Side-chain substitutions in a nanobody against an archease domain protein

The surface this nanobody covers is made of β-strand, a neighbouring stretch of helix and the loops beside them. It is rich in glutamate, with arginines and nonpolar side chains set among the acids. It belongs to an archease domain-containing protein from an unclassified member of candidate division NC10.

Target sequence: MRDETGFEIFAVTADKGIRAWGRDLPEVFVNAARGMWSLMVEPGTARLQEMLPVRVEAGDRETLLVAWLNELLYLHEAEEFVAAEFAIKELKDTTLEAEVWGERVDRARHALVGHVKAATYHMLQVSPTAGGWEAQIVVDV

Starting nanobody: QLQLVESGGGLVQAGGSMRLSCAASRNIWYYTTGWHRQAPGKQRELVAKILGSSTTYADSVKGRFTISRDNTKNTVYLQMNSLKVEDTAVYYCAADRFSLGEEYWGQGTQVTVSS

Predicted starting complex, target first:
Amino acid sequence: MRDETGFEIFAVTADKGIRAWGRDLPEVFVNAARGMWSLMVEPGTARLQEMLPVRVEAGDRETLLVAWLNELLYLHEAEEFVAAEFAIKELKDTTLEAEVWGERVDRARHALVGHVKAATYHMLQVSPTAGGWEAQIVVDV
Amino acid sequence: QLQLVESGGGLVQAGGSMRLSCAASRNIWYYTTGWHRQAPGKQRELVAKILGSSTTYADSVKGRFTISRDNTKNTVYLQMNSLKVEDTAVYYCAADRFSLGEEYWGQGTQVTVSS
């Protein structure tokens, strides 16, 4: 039985695809982020110690999804941050504001299971469904 | 463009305290903001930075300096306690935005710690 909100990972040649769905767009963007993070860090190991504010801008909702995911990758690289919870505070056609909760990387506690190089425009889609929204995107691994 | 103006520097005796302020011309909530310093003949070095609830300090200042931010005033502070002669430097306020590589710098404020 498929949940009303969630994500799944699928293979695309040597890369990975993320399919995310939810009742509204903020939920889809959160689930896409959760999908991407599952490729890098085993879920459930990060504590909610710190909050990082995030704002991204793009030309439309599809490119906004790419900007969102790539900003999260930069937080991981630049601040050595492991994200665990995501709160979208505002999501418009061209802007997104969020609070991202987690902690600094701790190699003794965090199971780092992979590396995501970038979120890409490959197979990029954000579409309404009968009960909400769904998105798909390929990330380089 | 984002403008940053430092204030609060000056002369202080070793062991004393000083508070630096950096006023930003617009909202800095989504920027990593912080302080760097450059002593004569040395390279500029990070002192402290803050984004959201995350703070980072250079080892040489941990426990003595505290960075904070007042988002209602768009102002970043550096409280410097237990000052040492080695803390003498020009202190620069900086703000940057993650993935865009944008950096903004103030013109600097001199801090001189006398023995």

All structures and binding effects described here are computed rather than measured, however believable they look. Residues are numbered sequentially along each chain, without an antibody numbering scheme. Each mutant is built on the template, the best design so far, and compared with it.

1. Two substitutions in the binder's CDR2, S to A at position 53 and T to D at position 56, are together predicted to weaken binding. The first removes a hydroxyl, and the second replaces a neutral polar side chain with an acid. Neither the starting design nor the mutant can be placed reliably on the target, so contacts cannot explain the result.

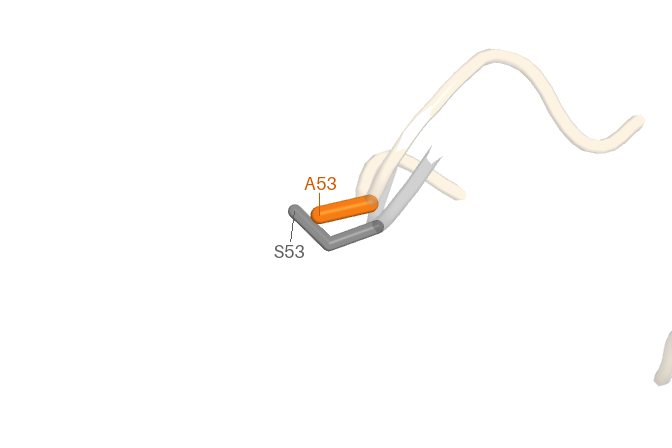
S to A at position 53, with the old side chain gray and the new one orange; target residues, blue in close-ups, are too distant to be drawn here. In every panel, a dashed line is a polar contact in that particular model; the description keeps to bonds found in a majority of the models.

2. With L to F at position 51, in CDR2, the mutant scores below the template. A branched aliphatic side chain gives way to a larger, flat ring. Both are hydrophobic, so size or shape may matter, but the binding geometry is too uncertain to tell.

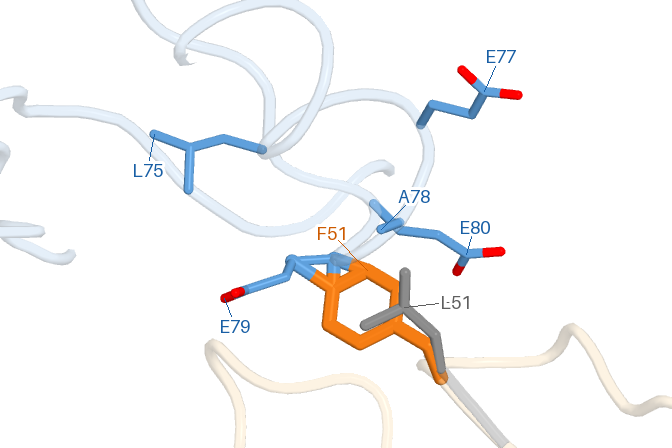
L to F at position 51, with target L75, E77, A78, E79 and E80.

3. Combining S to R at position 53 with T to D at position 56 makes predicted affinity fall. CDR2 gains two opposite charges in place of two small hydroxyl-bearing residues. With no dependable model of the complex, the loss cannot be traced to either one.

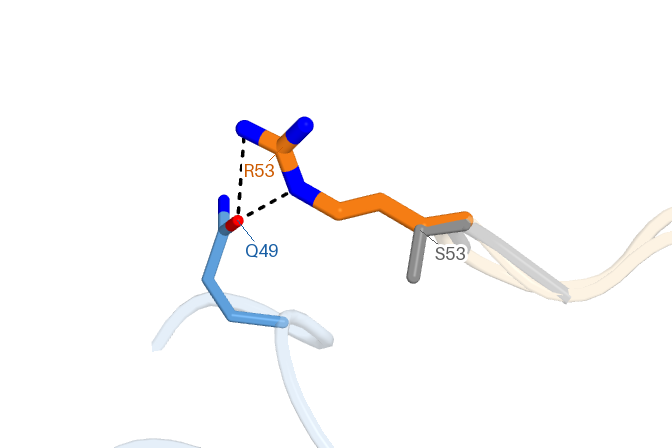
S to R at position 53, with target Q49.

4. In CDR3, R to Y at position 97 is predicted to be harmful. The substitution trades a flexible, positively charged side chain for a neutral aromatic one. Losing a positive charge could be costly against an acidic surface, although no partner can be assigned to either residue in these two designs.

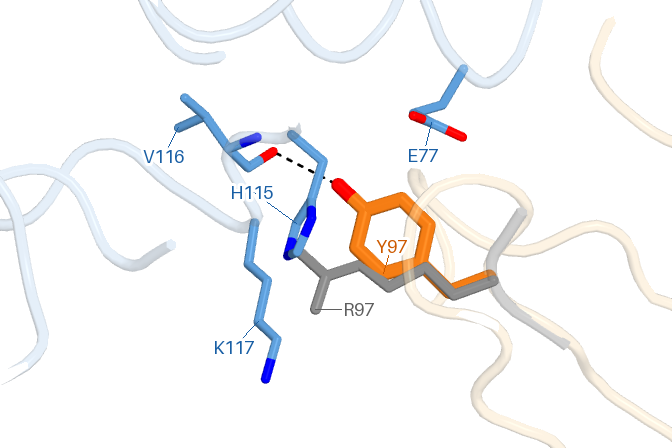
R to Y at position 97, with target E77, H115, V116 and K117.

5. After S to E at position 54, in CDR2, predicted binding is weaker. An added carboxylate might be repelled by the target's many glutamates. This is an inference from general chemistry, since the binder has no well-defined placement before or after the change.

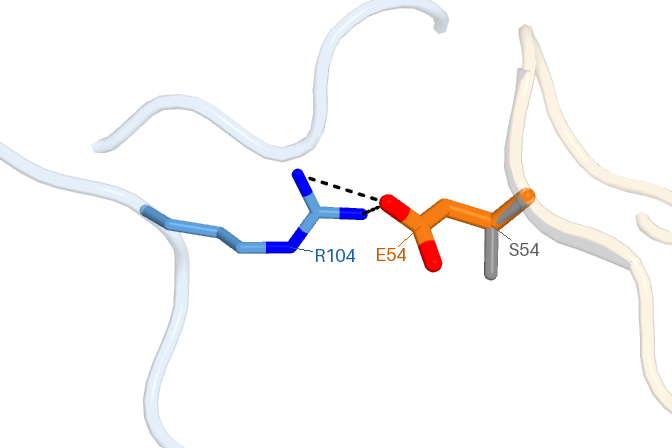
S to E at position 54, with target R104.

6. A mutant carrying W to F at position 29 and T to D at position 56 scores below the template. CDR1 gets a smaller aromatic side chain and CDR2 gets an acid. The complex is again too uncertain for contacts to offer a reason, and the starting design remains the template.

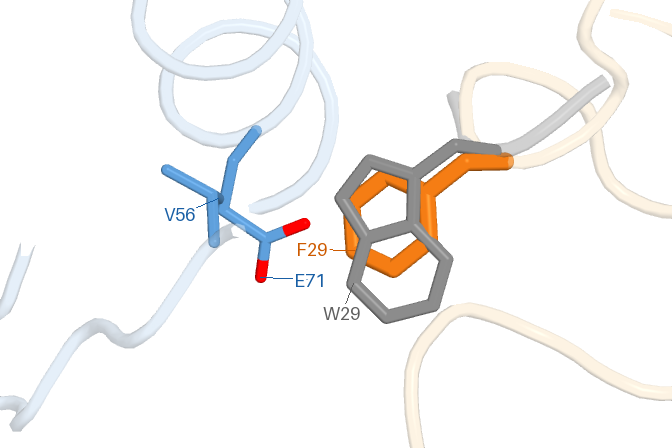
W to F at position 29, with target V56 and E71.

7. In CDR3, F to R at position 98 is predicted to strengthen binding greatly. The binder now takes a well-defined position on the target, with its R98 lying against target Y74 on the helix. Arginine can rest its flat guanidinium group on an aromatic ring while bringing positive charge to an acidic neighbourhood, which may be why it suits this site better than phenylalanine. As the only substitution, it accounts for the gain. This mutant becomes the template.

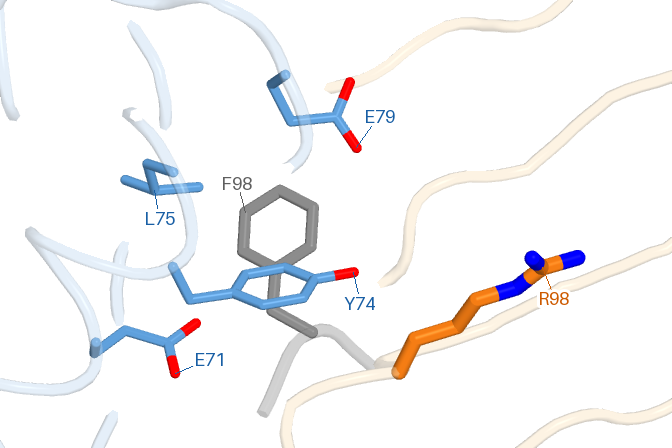
F to R at position 98, with target E71, Y74, L75 and E79.

8. With T to Y at position 56, predicted affinity falls. In the template, binder T56 forms a hydrogen bond to R104 in a target loop, whereas the tyrosine only grazes that arginine. Both side chains carry a hydroxyl, but tyrosine holds it much farther from the backbone, probably too far to keep the bond.

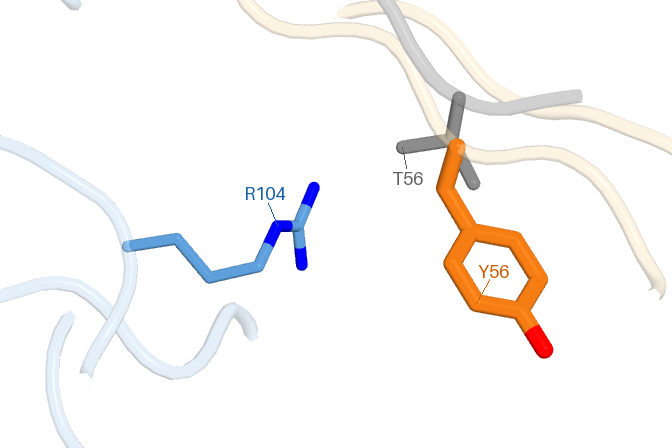
T to Y at position 56, with target R104.

9. The CDR3 substitution S to D at position 99 scores far below the template. Binder S99 forms a hydrogen bond to target E71 and sits against target Y74. With aspartate there, the binder can no longer be placed with confidence. A serine hydroxyl can donate a hydrogen bond to glutamate, while a second carboxylate would be expected to repel it.

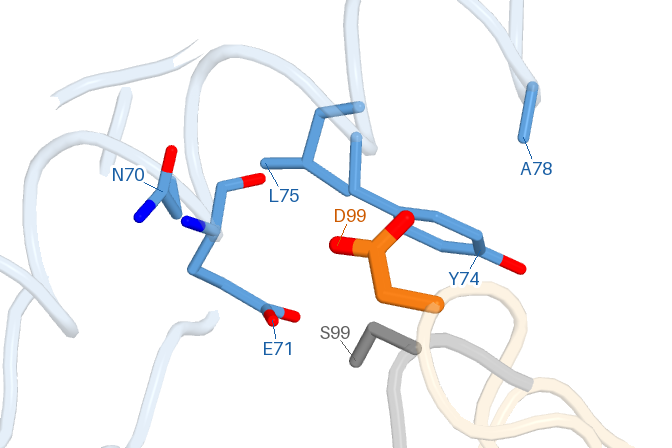
S to D at position 99, with target N70, E71, Y74, L75 and A78.

10. When Y to H at position 30 is paired with L to I at position 51, predicted binding is much weaker. In CDR1, binder Y30 lies across target P53, V54, R55 and E97 and forms a hydrogen bond to that glutamate. In CDR2, binder L51 rests on target L52 and P53. The mutant has no reliable binding arrangement. Histidine has a shorter reach than tyrosine, and isoleucine branches closer to the backbone than leucine, so either or both could spoil the fit against the strands.

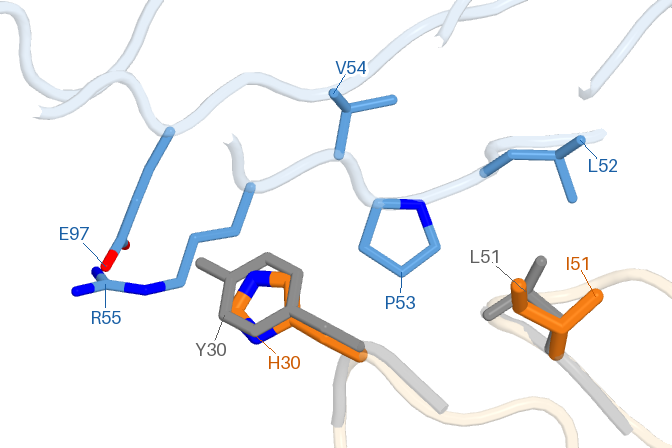
Y to H at position 30 and L to I at position 51, with target L52, P53, V54, R55 and E97.

11. When S to Y at position 54 is paired with L to T at position 100, predicted affinity rises sharply. Binder S54 forms hydrogen bonds to target E50 and R104. The tyrosine keeps a bond to that arginine, reaches the backbone of target E79 and E80, and nestles among target E50, L52, E79, F81 and R104. In CDR3, L100 makes no lasting contact, and T100 only brushes target E57. Elsewhere, binder S53 gains a hydrogen bond to target E50, and binder R98 gains a salt bridge to target E71. The contacts suggest that tyrosine fills space that serine leaves open, but neither substitution is tested alone. Both pass into the new template.

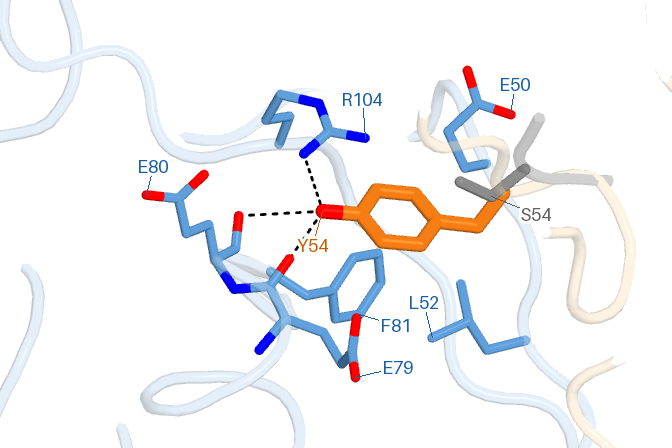
S to Y at position 54, with target E50, L52, E79, E80, F81 and R104.

12. Together, Y to E at position 54 and R to I at position 98 are predicted to be very harmful. The modelled complex loses its definition. Glutamate removes the binder's aromatic ring and would put negative charge beside target E50 and E79. Isoleucine cannot keep the salt bridge to target E71 and may fit less well against target Y74. Either change could explain the loss.

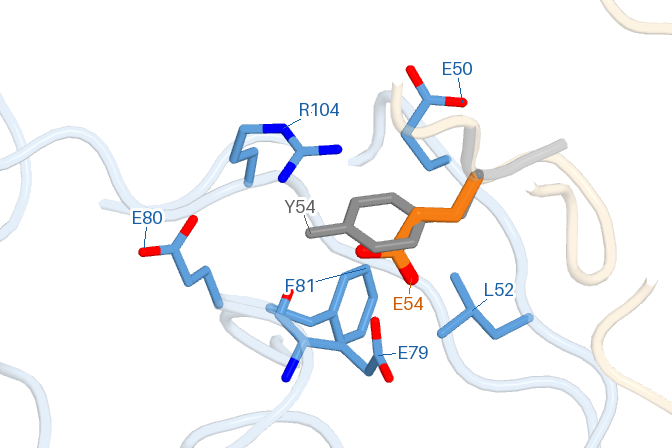
Y to E at position 54, with target E50, L52, E79, E80, F81 and R104.

13. The mutant with Y to S at position 54 and T to D at position 56 scores far below the template. No trustworthy placement remains. Serine lacks the bulk and reach that let binder Y54 contact target L52, F81 and the backbone of E79 and E80. Yet serine supports a defined complex in mutant 7, so the aspartate may share the blame. Although an acid might seem a good partner for target R104, it may not reproduce the hydrogen bond made by binder T56.

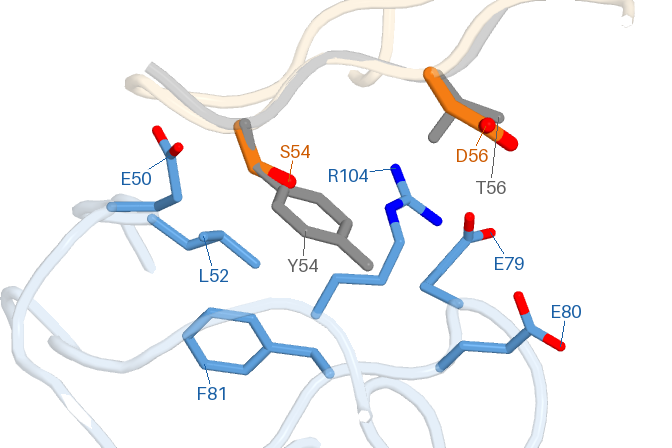
Y to S at position 54 and T to D at position 56, with target E50, L52, E79, E80, F81 and R104.

14. Making W to F at position 29 along with Y to R at position 54 is predicted to weaken binding. Like the tryptophan, binder F29 lies against target M51 and P53, and it also meets target E99. Binder R54 forms salt bridges to target E50 and E79 and keeps the packing and backbone hydrogen bond at E79. However, it gives up contact with target L52 and F81 and brings its positive charge close to target R104. Also lost are the salt bridge from binder K49 to target E79, the hydrogen bond from binder S53 to target E50, and the backbone hydrogen bond from binder T55 to target R104. The new salt bridges apparently do not repay these costs, though the share due to position 29 is unknown.

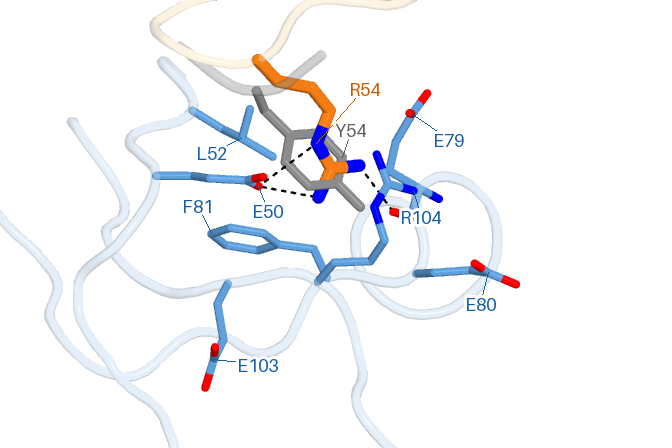
Y to R at position 54, with target E50, L52, E79, E80, F81, E103 and R104.

15. With G to T at position 52 and Y to R at position 54, predicted affinity falls steeply. Binder G52 makes only glancing contact with target M51 and P53, and the mutant has no settled position on the target. Since arginine at position 54 still allows a defined complex in mutant 14, suspicion falls on the threonine, although the comparison does not isolate it. A branched side chain could crowd the target strand or prevent a CDR2 conformation that glycine permits.

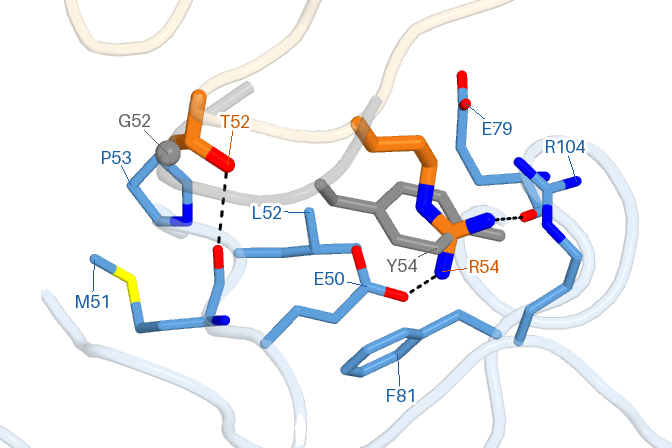
G to T at position 52 and Y to R at position 54, with target E50, M51, L52, P53, E79, F81 and R104.

16. The substitution R to K at position 97 is predicted to weaken binding greatly. Binder R97 forms a salt bridge to target E57, despite lying near the positive charge of target R55. With lysine, the binder shifts on the target, and K97 pairs with target E42 instead. Binder S53 loses its hydrogen bond to target E50, binder Y54 its bond to the backbone of target E80, and binder R98 its salt bridge to target E71. Charge alone seems insufficient here: arginine's length and broad hydrogen-bonding group may help hold the whole interface in register.

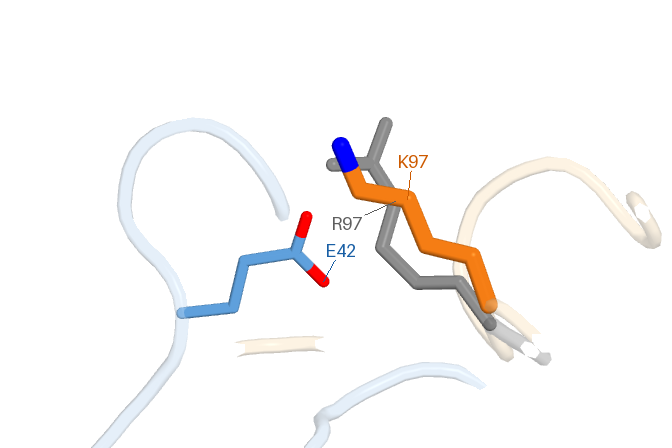
R to K at position 97, with target E42.

17. On the current template, L to F at position 51 makes predicted binding much weaker. Binder L51 fits against target L52 and P53, while the phenylalanine mutant cannot be positioned reliably. The same substitution is also unfavourable in mutant 2. A likely reading is that the rigid ring is too bulky, or poorly shaped, for this nonpolar patch.

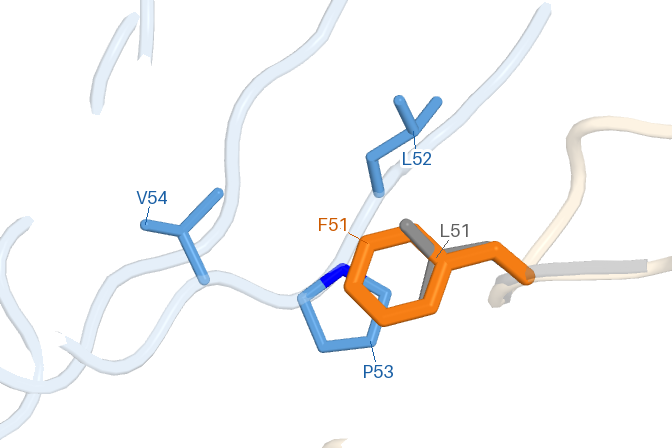
L to F at position 51, with target L52, P53 and V54.

The best design of the series is mutant 11, which scores far above the starting nanobody and has a confidently modelled interface. It carries S to Y at position 54, F to R at position 98 and L to T at position 100.

Final nanobody: QLQLVESGGGLVQAGGSMRLSCAASRNIWYYTTGWHRQAPGKQRELVAKILGSYTTYADSVKGRFTISRDNTKNTVYLQMNSLKVEDTAVYYCAADRRSTGEEYWGQGTQVTVSS

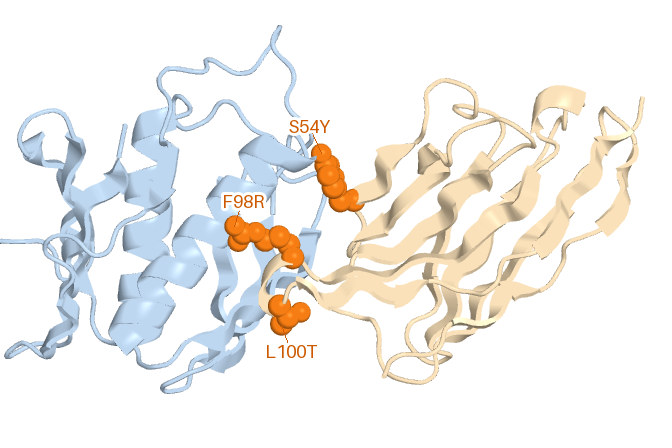
The whole final complex, with the target pale blue, the binder pale orange and the side chains that differ from the start as orange spheres.

Against this target, the predictions favour arginine at binder positions 97 and 98. The first pairs with target E57, and the second pairs with target E71 while resting on Y74. Beside them, position 99 prefers serine to aspartate; in the final design this serine bonds to the backbone of target R55. In CDR2, the favoured design has tyrosine at position 54, combining broad packing with hydrogen bonds to the target backbone and R104. Polar residues support it: binder K49 pairs with target E79, binder S53 bonds to target E50 and the backbone of M51, and binder T55 and T56 hold target R104. Binder W29, Y30 and L51 supply aromatic and aliphatic cover for the strand around target P53.

The predictions argue against acids at binder positions 54 and 99, phenylalanine at 51 or 98, tyrosine at 56, and lysine or tyrosine at 97. Aspartate at 56, threonine at 52 and arginine at 54 also look unfavourable, though each is tested only alongside another substitution. Overall, this acidic surface is predicted to reward positive charge where the side chain also has the shape and reach to fit, and even a conservative exchange can be costly.